# A nanobody against the enamine deaminase RidA

The target was RidA, of the YjgF/YER057c/UK114 family: MASIRRIGSGAPWEEPFGYARAVELPNGLVLVAGCTSVVDGVIAEGGPYDQTVTAFGVALDALKSLGLGADSVVRTRMYLTHARDVEEVGRAHKELFGEVRPVSSMIIVSGFADPSLVVEVEVEAYRDPQEAPGAPGAPGAQGAHGA

The starting binder was this nanobody: QVQLQESGGGLVQAGGSLTLSCAVSGLTSDIKVFGWFRQAPGKEREFVAAIKRSDGSTYYTDSVKGRFTISRDNAKNTVFLQMNSLKPEDTAVYYCAAGTVSSPSVIIRAILYQYWGQGTQVTVSS

The predicted pose of the binder on its target:
């Protein structure tokens, strides 16, 4: 019986608001909660480019807790408070994921809880059963292929 | 799991040399970069050097260029930092790190390294 795996990060709102940092579904889909440039309760210095790099770093740290890295990312969403920041945010995204090439969206929003934050990101990842010989779900695994 | 263990730190006179080693175990294919960072008392952890796994390209912070060399022995899964012409300003705890993103403009960011060693002290006396 496969179950959903949930991980926390210790962030202060996870318990009061009842959410996890990341979840992994039995089919290998991984969802990471929205991340900003707040690290250990401190907003990292910098503008839209720096905040984007930091926010994705927080998301990648959550993936590391599941044994996954940047290569597993299949979707990114970036929420921005200012349309003029699209190019800086997009540049950061290309530097992080230009070889991975996830599907991606940028969406302009009215703001975040702290006004110094100008970007929030979401990540979806996938544990590809084809990535390692002998992994669950690799080619030739029983059940999925008429075993 | 990927695990990193530094060694080779110690006390050295200004102008001297040290070689730091980082033994890497549990290495996975998603690791793209190895780096060295350092942290002096009362300061933030700062980037020192990085080496890309794919092609061996190296990157250095300006204050160590020409004095420090990062290298890697693929057969032994060991990363090295050769430190020459040491200055008192190089005194710090040195950390080995590994990350899953290797683009040159972001490898200076500690937040993009997911795996860290426990650190080794380097002290340079004047």
């Amino acid at each position: 019986m496969a179950s959903i795996r949930r991980i926390g990060s210790g962030a202060p709102w996870e318990e009061p608001f009842g959410y996890a940092r990341a979840v992994e579904l039995p089919n290998g889909l991984v969802l990471v909660a929205g991340c900003t440039s707040v690290v250990d309760g401190v907003i990292a210095e910098g503008g839209p480019y720096d905040q984007t790099v930091t926010a994705f770093g927080v998301a990648l740290d959550a993936l590391k807790s599941l044994g996954l890295g940047a290569d597993s990312v299949v979707r990114t969403r970036m929420y921005l408070t200012h349309a003029r920041d699209v190019e800086e945010v997009g540049r950061a995204h290309k530097e992080l994921f230009g070889e991975v090439r996830p599907v991606s969206s940028m969406i302009i929003v009215s703001g975040f809880a702290d006004p110094s934050l100008v970007v929030e990101v979401e990540v979806e990842a996938y544990r590809d059963p084809q990535e390692a010989p002998g992994a669950p779900g690799a080619p030739g695994a029983q059940g999925a292929h008429g075993a | 799991q990927v695990q990193l263990q530094e060694s080779g730190g110690g006390l050295v006179q200004a102008g001297g040399s040290l070689t730091l080693s980082c033994a890497v175990s549990g290495l996975t294919s998603d690791i793209k970069v190895f780096g060295w960072f350092r942290q002096a008392p009362g300061k933030e952890r700062e980037f020192v050097a990085a080496i890309k796994r794919s092609d061996g390209s190296t990157y250095y912070t300006d204050s160590v260029k020409g004095r420090f060399t990062i290298s890697r022995d693929n057969a032994k899964n060991t990363v090295f930092l050769q430190m020459n012409s040491l200055k008192p300003e190089d005194t710090a705890v040195y950390y080995c790190a590994a990350g899953t993103v290797s683009s040159p403009s972001v490898i200076i960011r500690a937040i993009l390294y997911q795996y860290w060693g426990q650190g080794t002290q380097v002290t340079v006396s004047s």

The site was mostly helical. On the target, it ran from Y49 to K64, continued through a loop at G67 to G69 into A70 to S72, and also took in V39, E95, L96 and E131. The nanobody covered most of it with CDR3, while CDR1 reached the target's G69 and D71. Residues are numbered sequentially along each chain, not by an antibody scheme.

All structures and effects here were computed, by comparing predicted interfaces, and none was measured. Each step made one or two swaps in the template, meaning the best design up to that point.

## CDR3 and the helical face

We began with R109S, which was predicted to bind much more weakly. The binder's arginine had formed a salt bridge with the target's D50, a hydrogen bond with T54 and a nonpolar contact with V53. Serine is probably too short for any of these, and the nanobody could no longer be placed reliably.

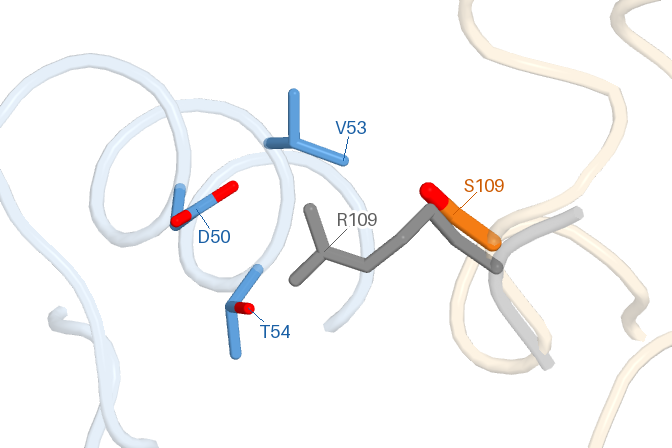
R109S beside the target's D50, V53 and T54, with the old side chain in gray, the new one in orange and target residues in blue. Only one of the repeated predictions is pictured each time, with dashes for its possible hydrogen bonds; the text goes by what most predictions agree on, which may be fewer bonds.

The pair V101F/Q114I was also computed to be strongly unfavorable. The binder's V101 had touched the target's L96, and phenylalanine reached L60 and A70 as well. Isoleucine at 114 kept both contacts with the target's K64 but let go of L60. Meanwhile CDR1 lost its bonds to the target's G69 and D71, so the added bulk may have disturbed the fit, though neither swap can be singled out.

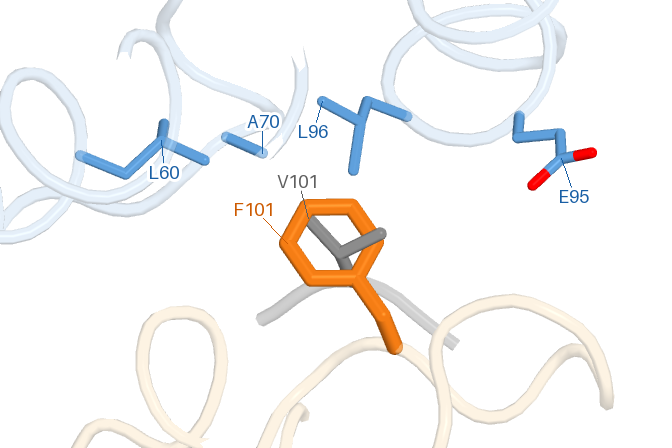
V101F with the target's L60, A70, E95 and L96.

Q114Y, made alone, was predicted to weaken binding sharply. The binder's glutamine had lain against the target's L60 and K64, with its backbone hydrogen bonded to K64. With tyrosine there was no dependable binding geometry, perhaps because a rigid ring fits poorly where a flexible chain had been.

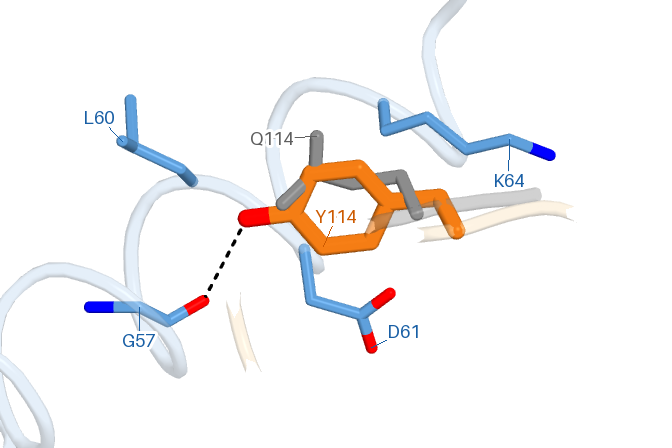
Q114Y with the target's G57, L60, D61 and K64.

## CDR1 and the target's loop

For D30Y/R109I, predicted binding was essentially unchanged. The binder's D30 gave up a hydrogen bond to the target's G69 backbone, and tyrosine spread over L68, G69, D71 and S72. The binder's S29 gained a hydrogen bond to the target's E131. Isoleucine at 109 lost arginine's polar bonds but still touched the target's V53.

The salt bridge was therefore dispensable in this pair. Either the nonpolar contact was what serine had lacked, or gains in CDR1 offset a loss. The starting design remained the template.

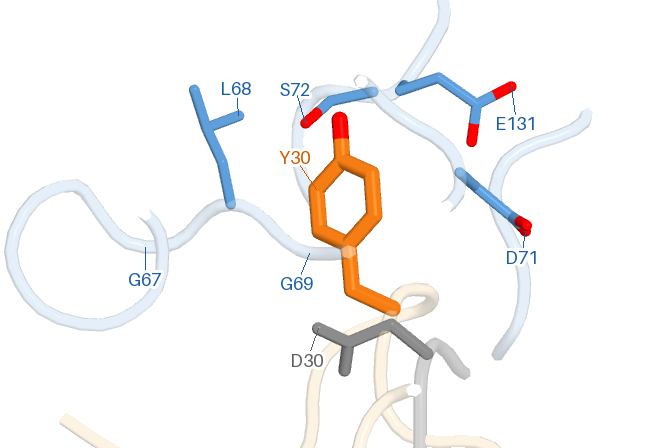
D30Y with the target's G67, L68, G69, D71, S72 and E131.

## CDR3 around E95, L96 and A70

With S105K, the nanobody was predicted to bind more tightly. Serine had hydrogen bonded to the target's E95. Lysine instead rested against that glutamate, and the binder's S103 gained a hydrogen bond to its side chain. A positive charge plausibly suits this acidic neighbor, although no salt bridge appeared. The binder's V106 left the target's L96 and Q114 lost its backbone bond to K64, yet this design became the template.

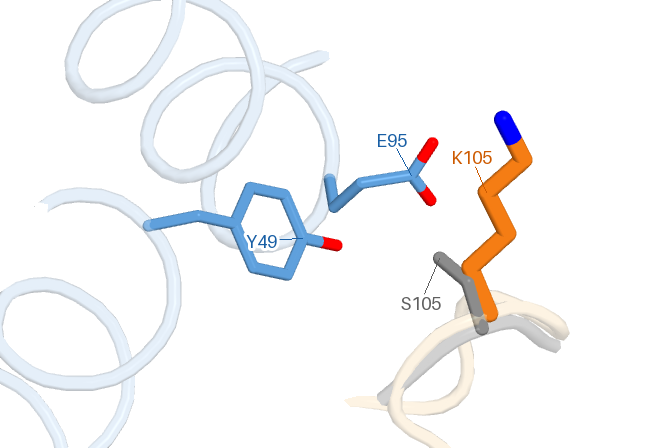
S105K with the target's Y49 and E95.

Next came V101L/K105I, computed to be highly unfavorable. The binder's valine had touched the target's L96, and its lysine E95, but the new complex was too uncertain to assign contacts. Leucine may have crowded its spot, or isoleucine may have been a poor neighbor for an acid.

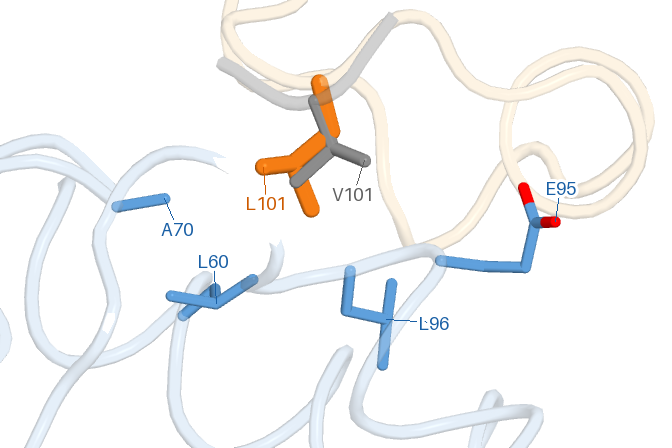
V101L with the target's L60, A70, E95 and L96.

T100P gave a design predicted to bind more weakly. The binder's threonine had touched the target's G69 and A70 and hydrogen bonded to the A70 backbone. Proline, which cannot donate a hydrogen bond and constrains the loop, only grazed A70. The nanobody shifted and its D30 lost the bond to the target's G69. New hydrogen bonds from the binder's Q114 apparently did not compensate.

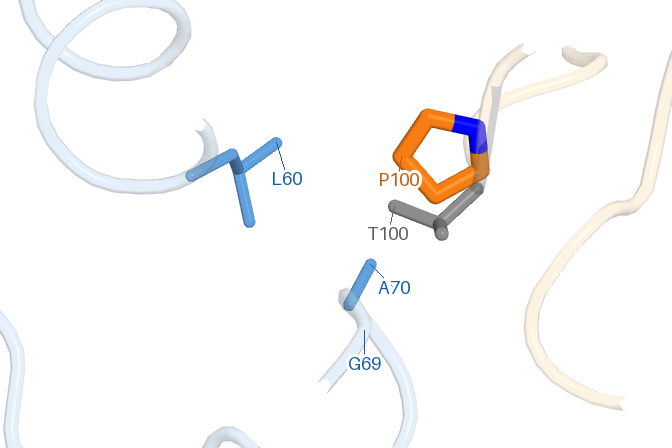
T100P with the target's L60, G69 and A70.

The computed effect of S103Y/K105R was large and unfavorable. Tyrosine at 103 still touched the target's E95, but without serine's hydrogen bonds to its backbone and side chain. Arginine at 105 gained a salt bridge with E95 and a contact with the target's Y49, while coming close to the target's positively charged R91. The lost bonds or that repulsion could have outweighed the new bridge.

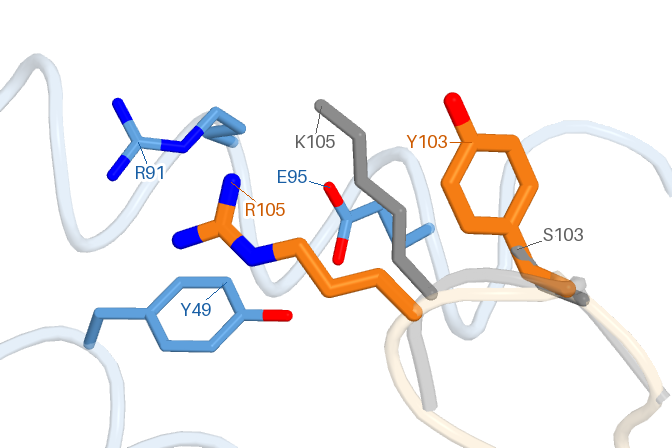
S103Y/K105R with the target's Y49, R91 and E95.

## The stretch from T54 to D71

Q114F was predicted to loosen binding. Phenylalanine kept glutamine's contacts with the target's L60 and K64 and added D61. Elsewhere, however, the binder's D30 and T100 lost their hydrogen bonds to the target's backbone. As with tyrosine, a ring here seemed hard to accommodate, and touching more of the helix did not pay.

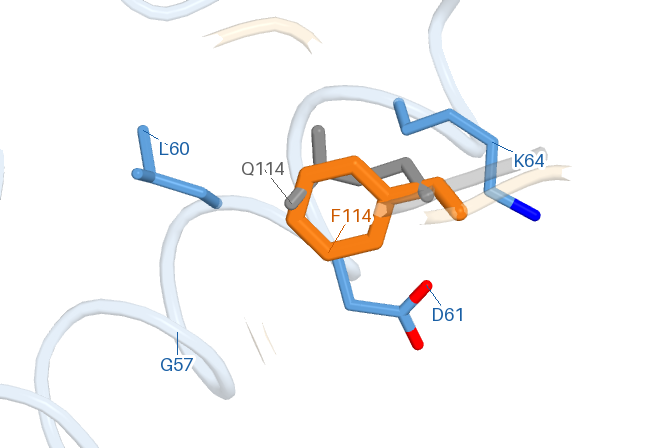
Q114F with the target's G57, L60, D61 and K64.

T100Y/I111D was likewise computed to be unfavorable. Tyrosine at 100 left the target's A70, lay along K64, L68 and G69, and bonded to the L68 backbone instead. The binder's I111 had covered the target's V39, T54 and G57, whereas aspartate made only a hydrogen bond to T54. Putting a charge on that largely nonpolar patch may have been costly, but the two effects were not separated.

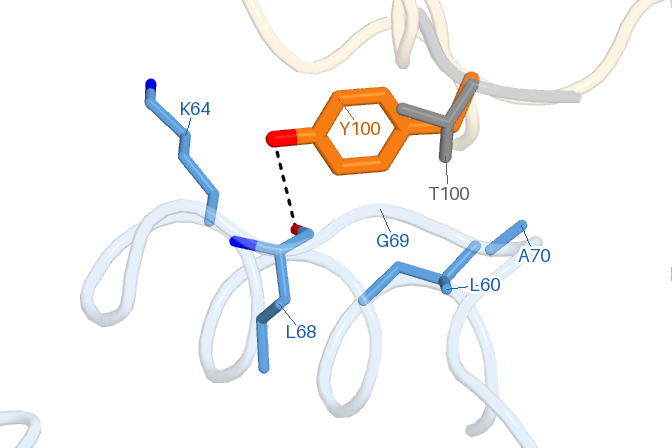
T100Y with the target's L60, K64, L68, G69 and A70.

When K32R/Q114F was tried, predicted binding became far weaker. Phenylalanine made the same contacts as before, and the same bonds from the binder's D30 and T100 disappeared. In addition, the salt bridge from the binder's K32 to the target's D71 was gone, with arginine finding no stable partner. Since Q114F alone had cost less, the extra damage pointed to K32R, suggesting that this bridge depends on lysine's geometry as well as its charge.

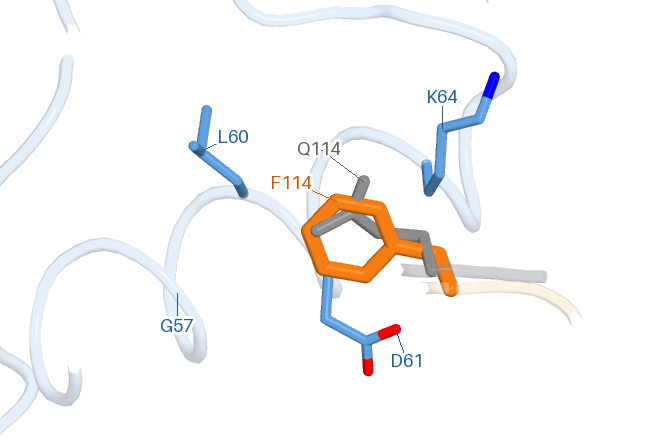
Q114F with the target's G57, L60, D61 and K64.

On its own, I111H was computed to be very unfavorable, and it left no trustworthy model of the complex. The binder's isoleucine had sat over the target's V39, T54 and G57. Glycine leaves a shallow hollow on a helix, which probably suits an aliphatic side chain better than a polar one such as histidine or aspartate.

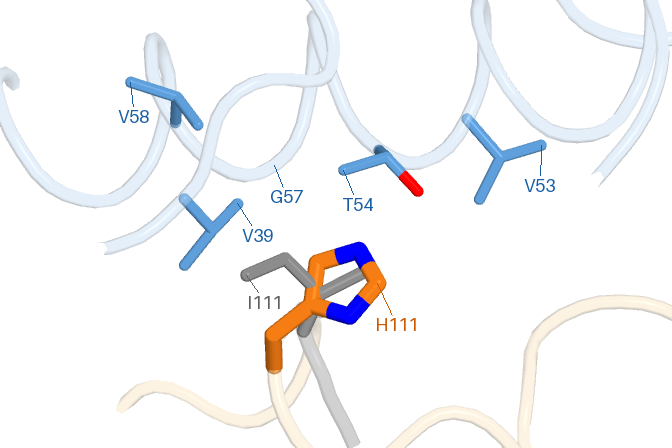
I111H with the target's V39, V53, T54, G57 and V58.

## The E95 side of the interface

The K105Y/Y115F design was predicted to bind far more weakly. The new residues at 105 and 115 still touched the target's E95 and K64, respectively. But the nanobody moved, and its S103 lost the side-chain hydrogen bond to E95 that had arrived with lysine. Removing the positive charge is one possible cause, and removing the hydroxyl at 115 is another.

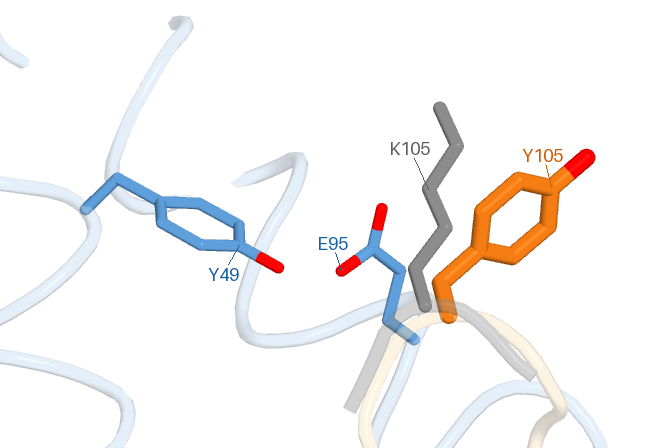
K105Y with the target's Y49 and E95.

S103R/V106M also came out as strongly unfavorable in the computation. Arginine at 103 touched the target's E95 but formed neither serine's hydrogen bonds nor a salt bridge. Methionine at 106 kept valine's contact with the target's V53 and added E95 and L96. The binder shifted, and its R109 lost the bond to the target's T54. Both replacements for S103 had thus dropped its hydrogen bonds, which hints at a need for a small hydroxyl-bearing residue, though neither was tested alone.

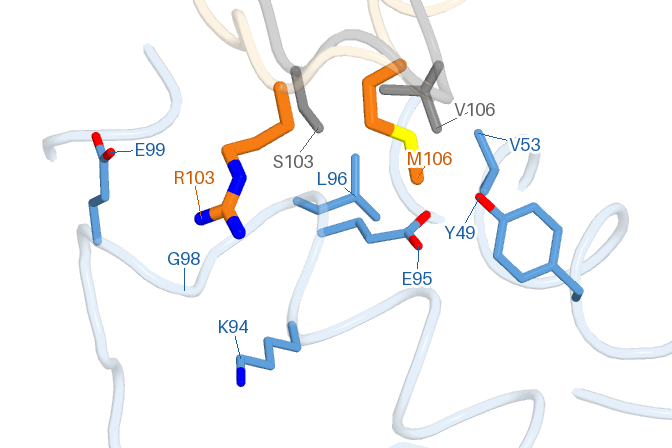
S103R/V106M with the target's Y49, V53, K94, E95, L96, G98 and E99.

## CDR1 beside D71

S29V/D30H was predicted to tighten binding, and it became the template. Valine at 29, like serine, only brushed the target's D71 and E131. Histidine at 30 traded aspartate's bond to the target's G69 backbone for contacts with L68, G69 and D71, plus a hydrogen bond to D71. The binder's K32 also settled against that residue. Replacing an acid near D71 with a hydrogen-bond partner is the likelier explanation, although valine's share is unknown.

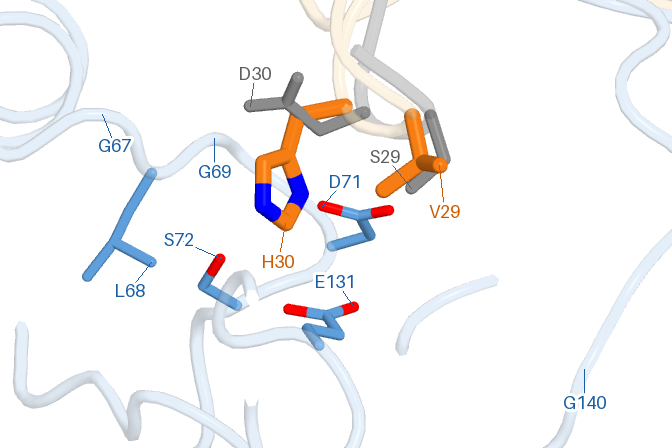
S29V/D30H with the target's G67, L68, G69, D71, S72, E131 and G140.

## What the target wants

The best design overall carried S29V/D30H/S105K. Its interface was modelled with confidence, and it was predicted to bind much more tightly than the starting nanobody.

Its sequence was: QVQLQESGGGLVQAGGSLTLSCAVSGLTVHIKVFGWFRQAPGKEREFVAAIKRSDGSTYYTDSVKGRFTISRDNAKNTVFLQMNSLKPEDTAVYYCAAGTVSSPKVIIRAILYQYWGQGTQVTVSS

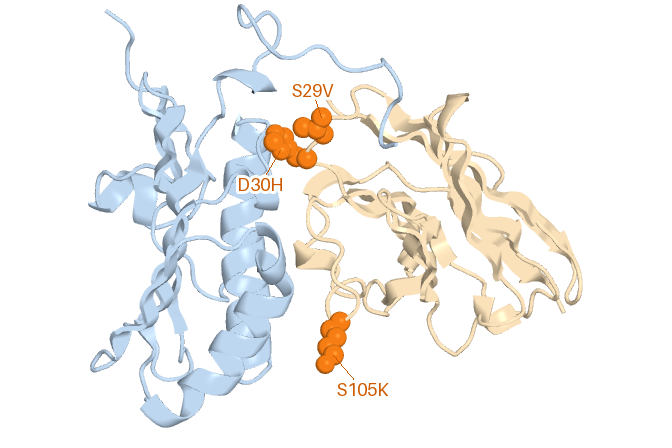
The whole final complex, with the target in pale blue, the binder in pale orange and the side chains changed from the start as orange spheres.

The predictions favored a nonpolar middle flanked by polar contacts with two target acids. At the target's D71, they favored lysine at binder position 32 and histidine at 30, the latter tested only with V29. At the target's E95, they favored lysine at 105 and, less certainly, serine at 103.

Between those ends, the binder's T100 bonded to the target's A70 backbone, V101 and L112 covered L96, and I111 lay over T54 and G57. Binder position 109 appeared to need enough bulk to reach the target's V53, with arginine adding a bridge to D50. The binder's flexible Q114 and its Y115 lay along the target's K64.

The predictions argued against serine at 109, proline at 100, arginine at 32, polar residues at 111 and aromatic rings at 114. Larger residues at 101 and 103 fared badly too, though only in pairs. Extra contact was generally not favored when it cost the hydrogen bonds and salt bridges at either end.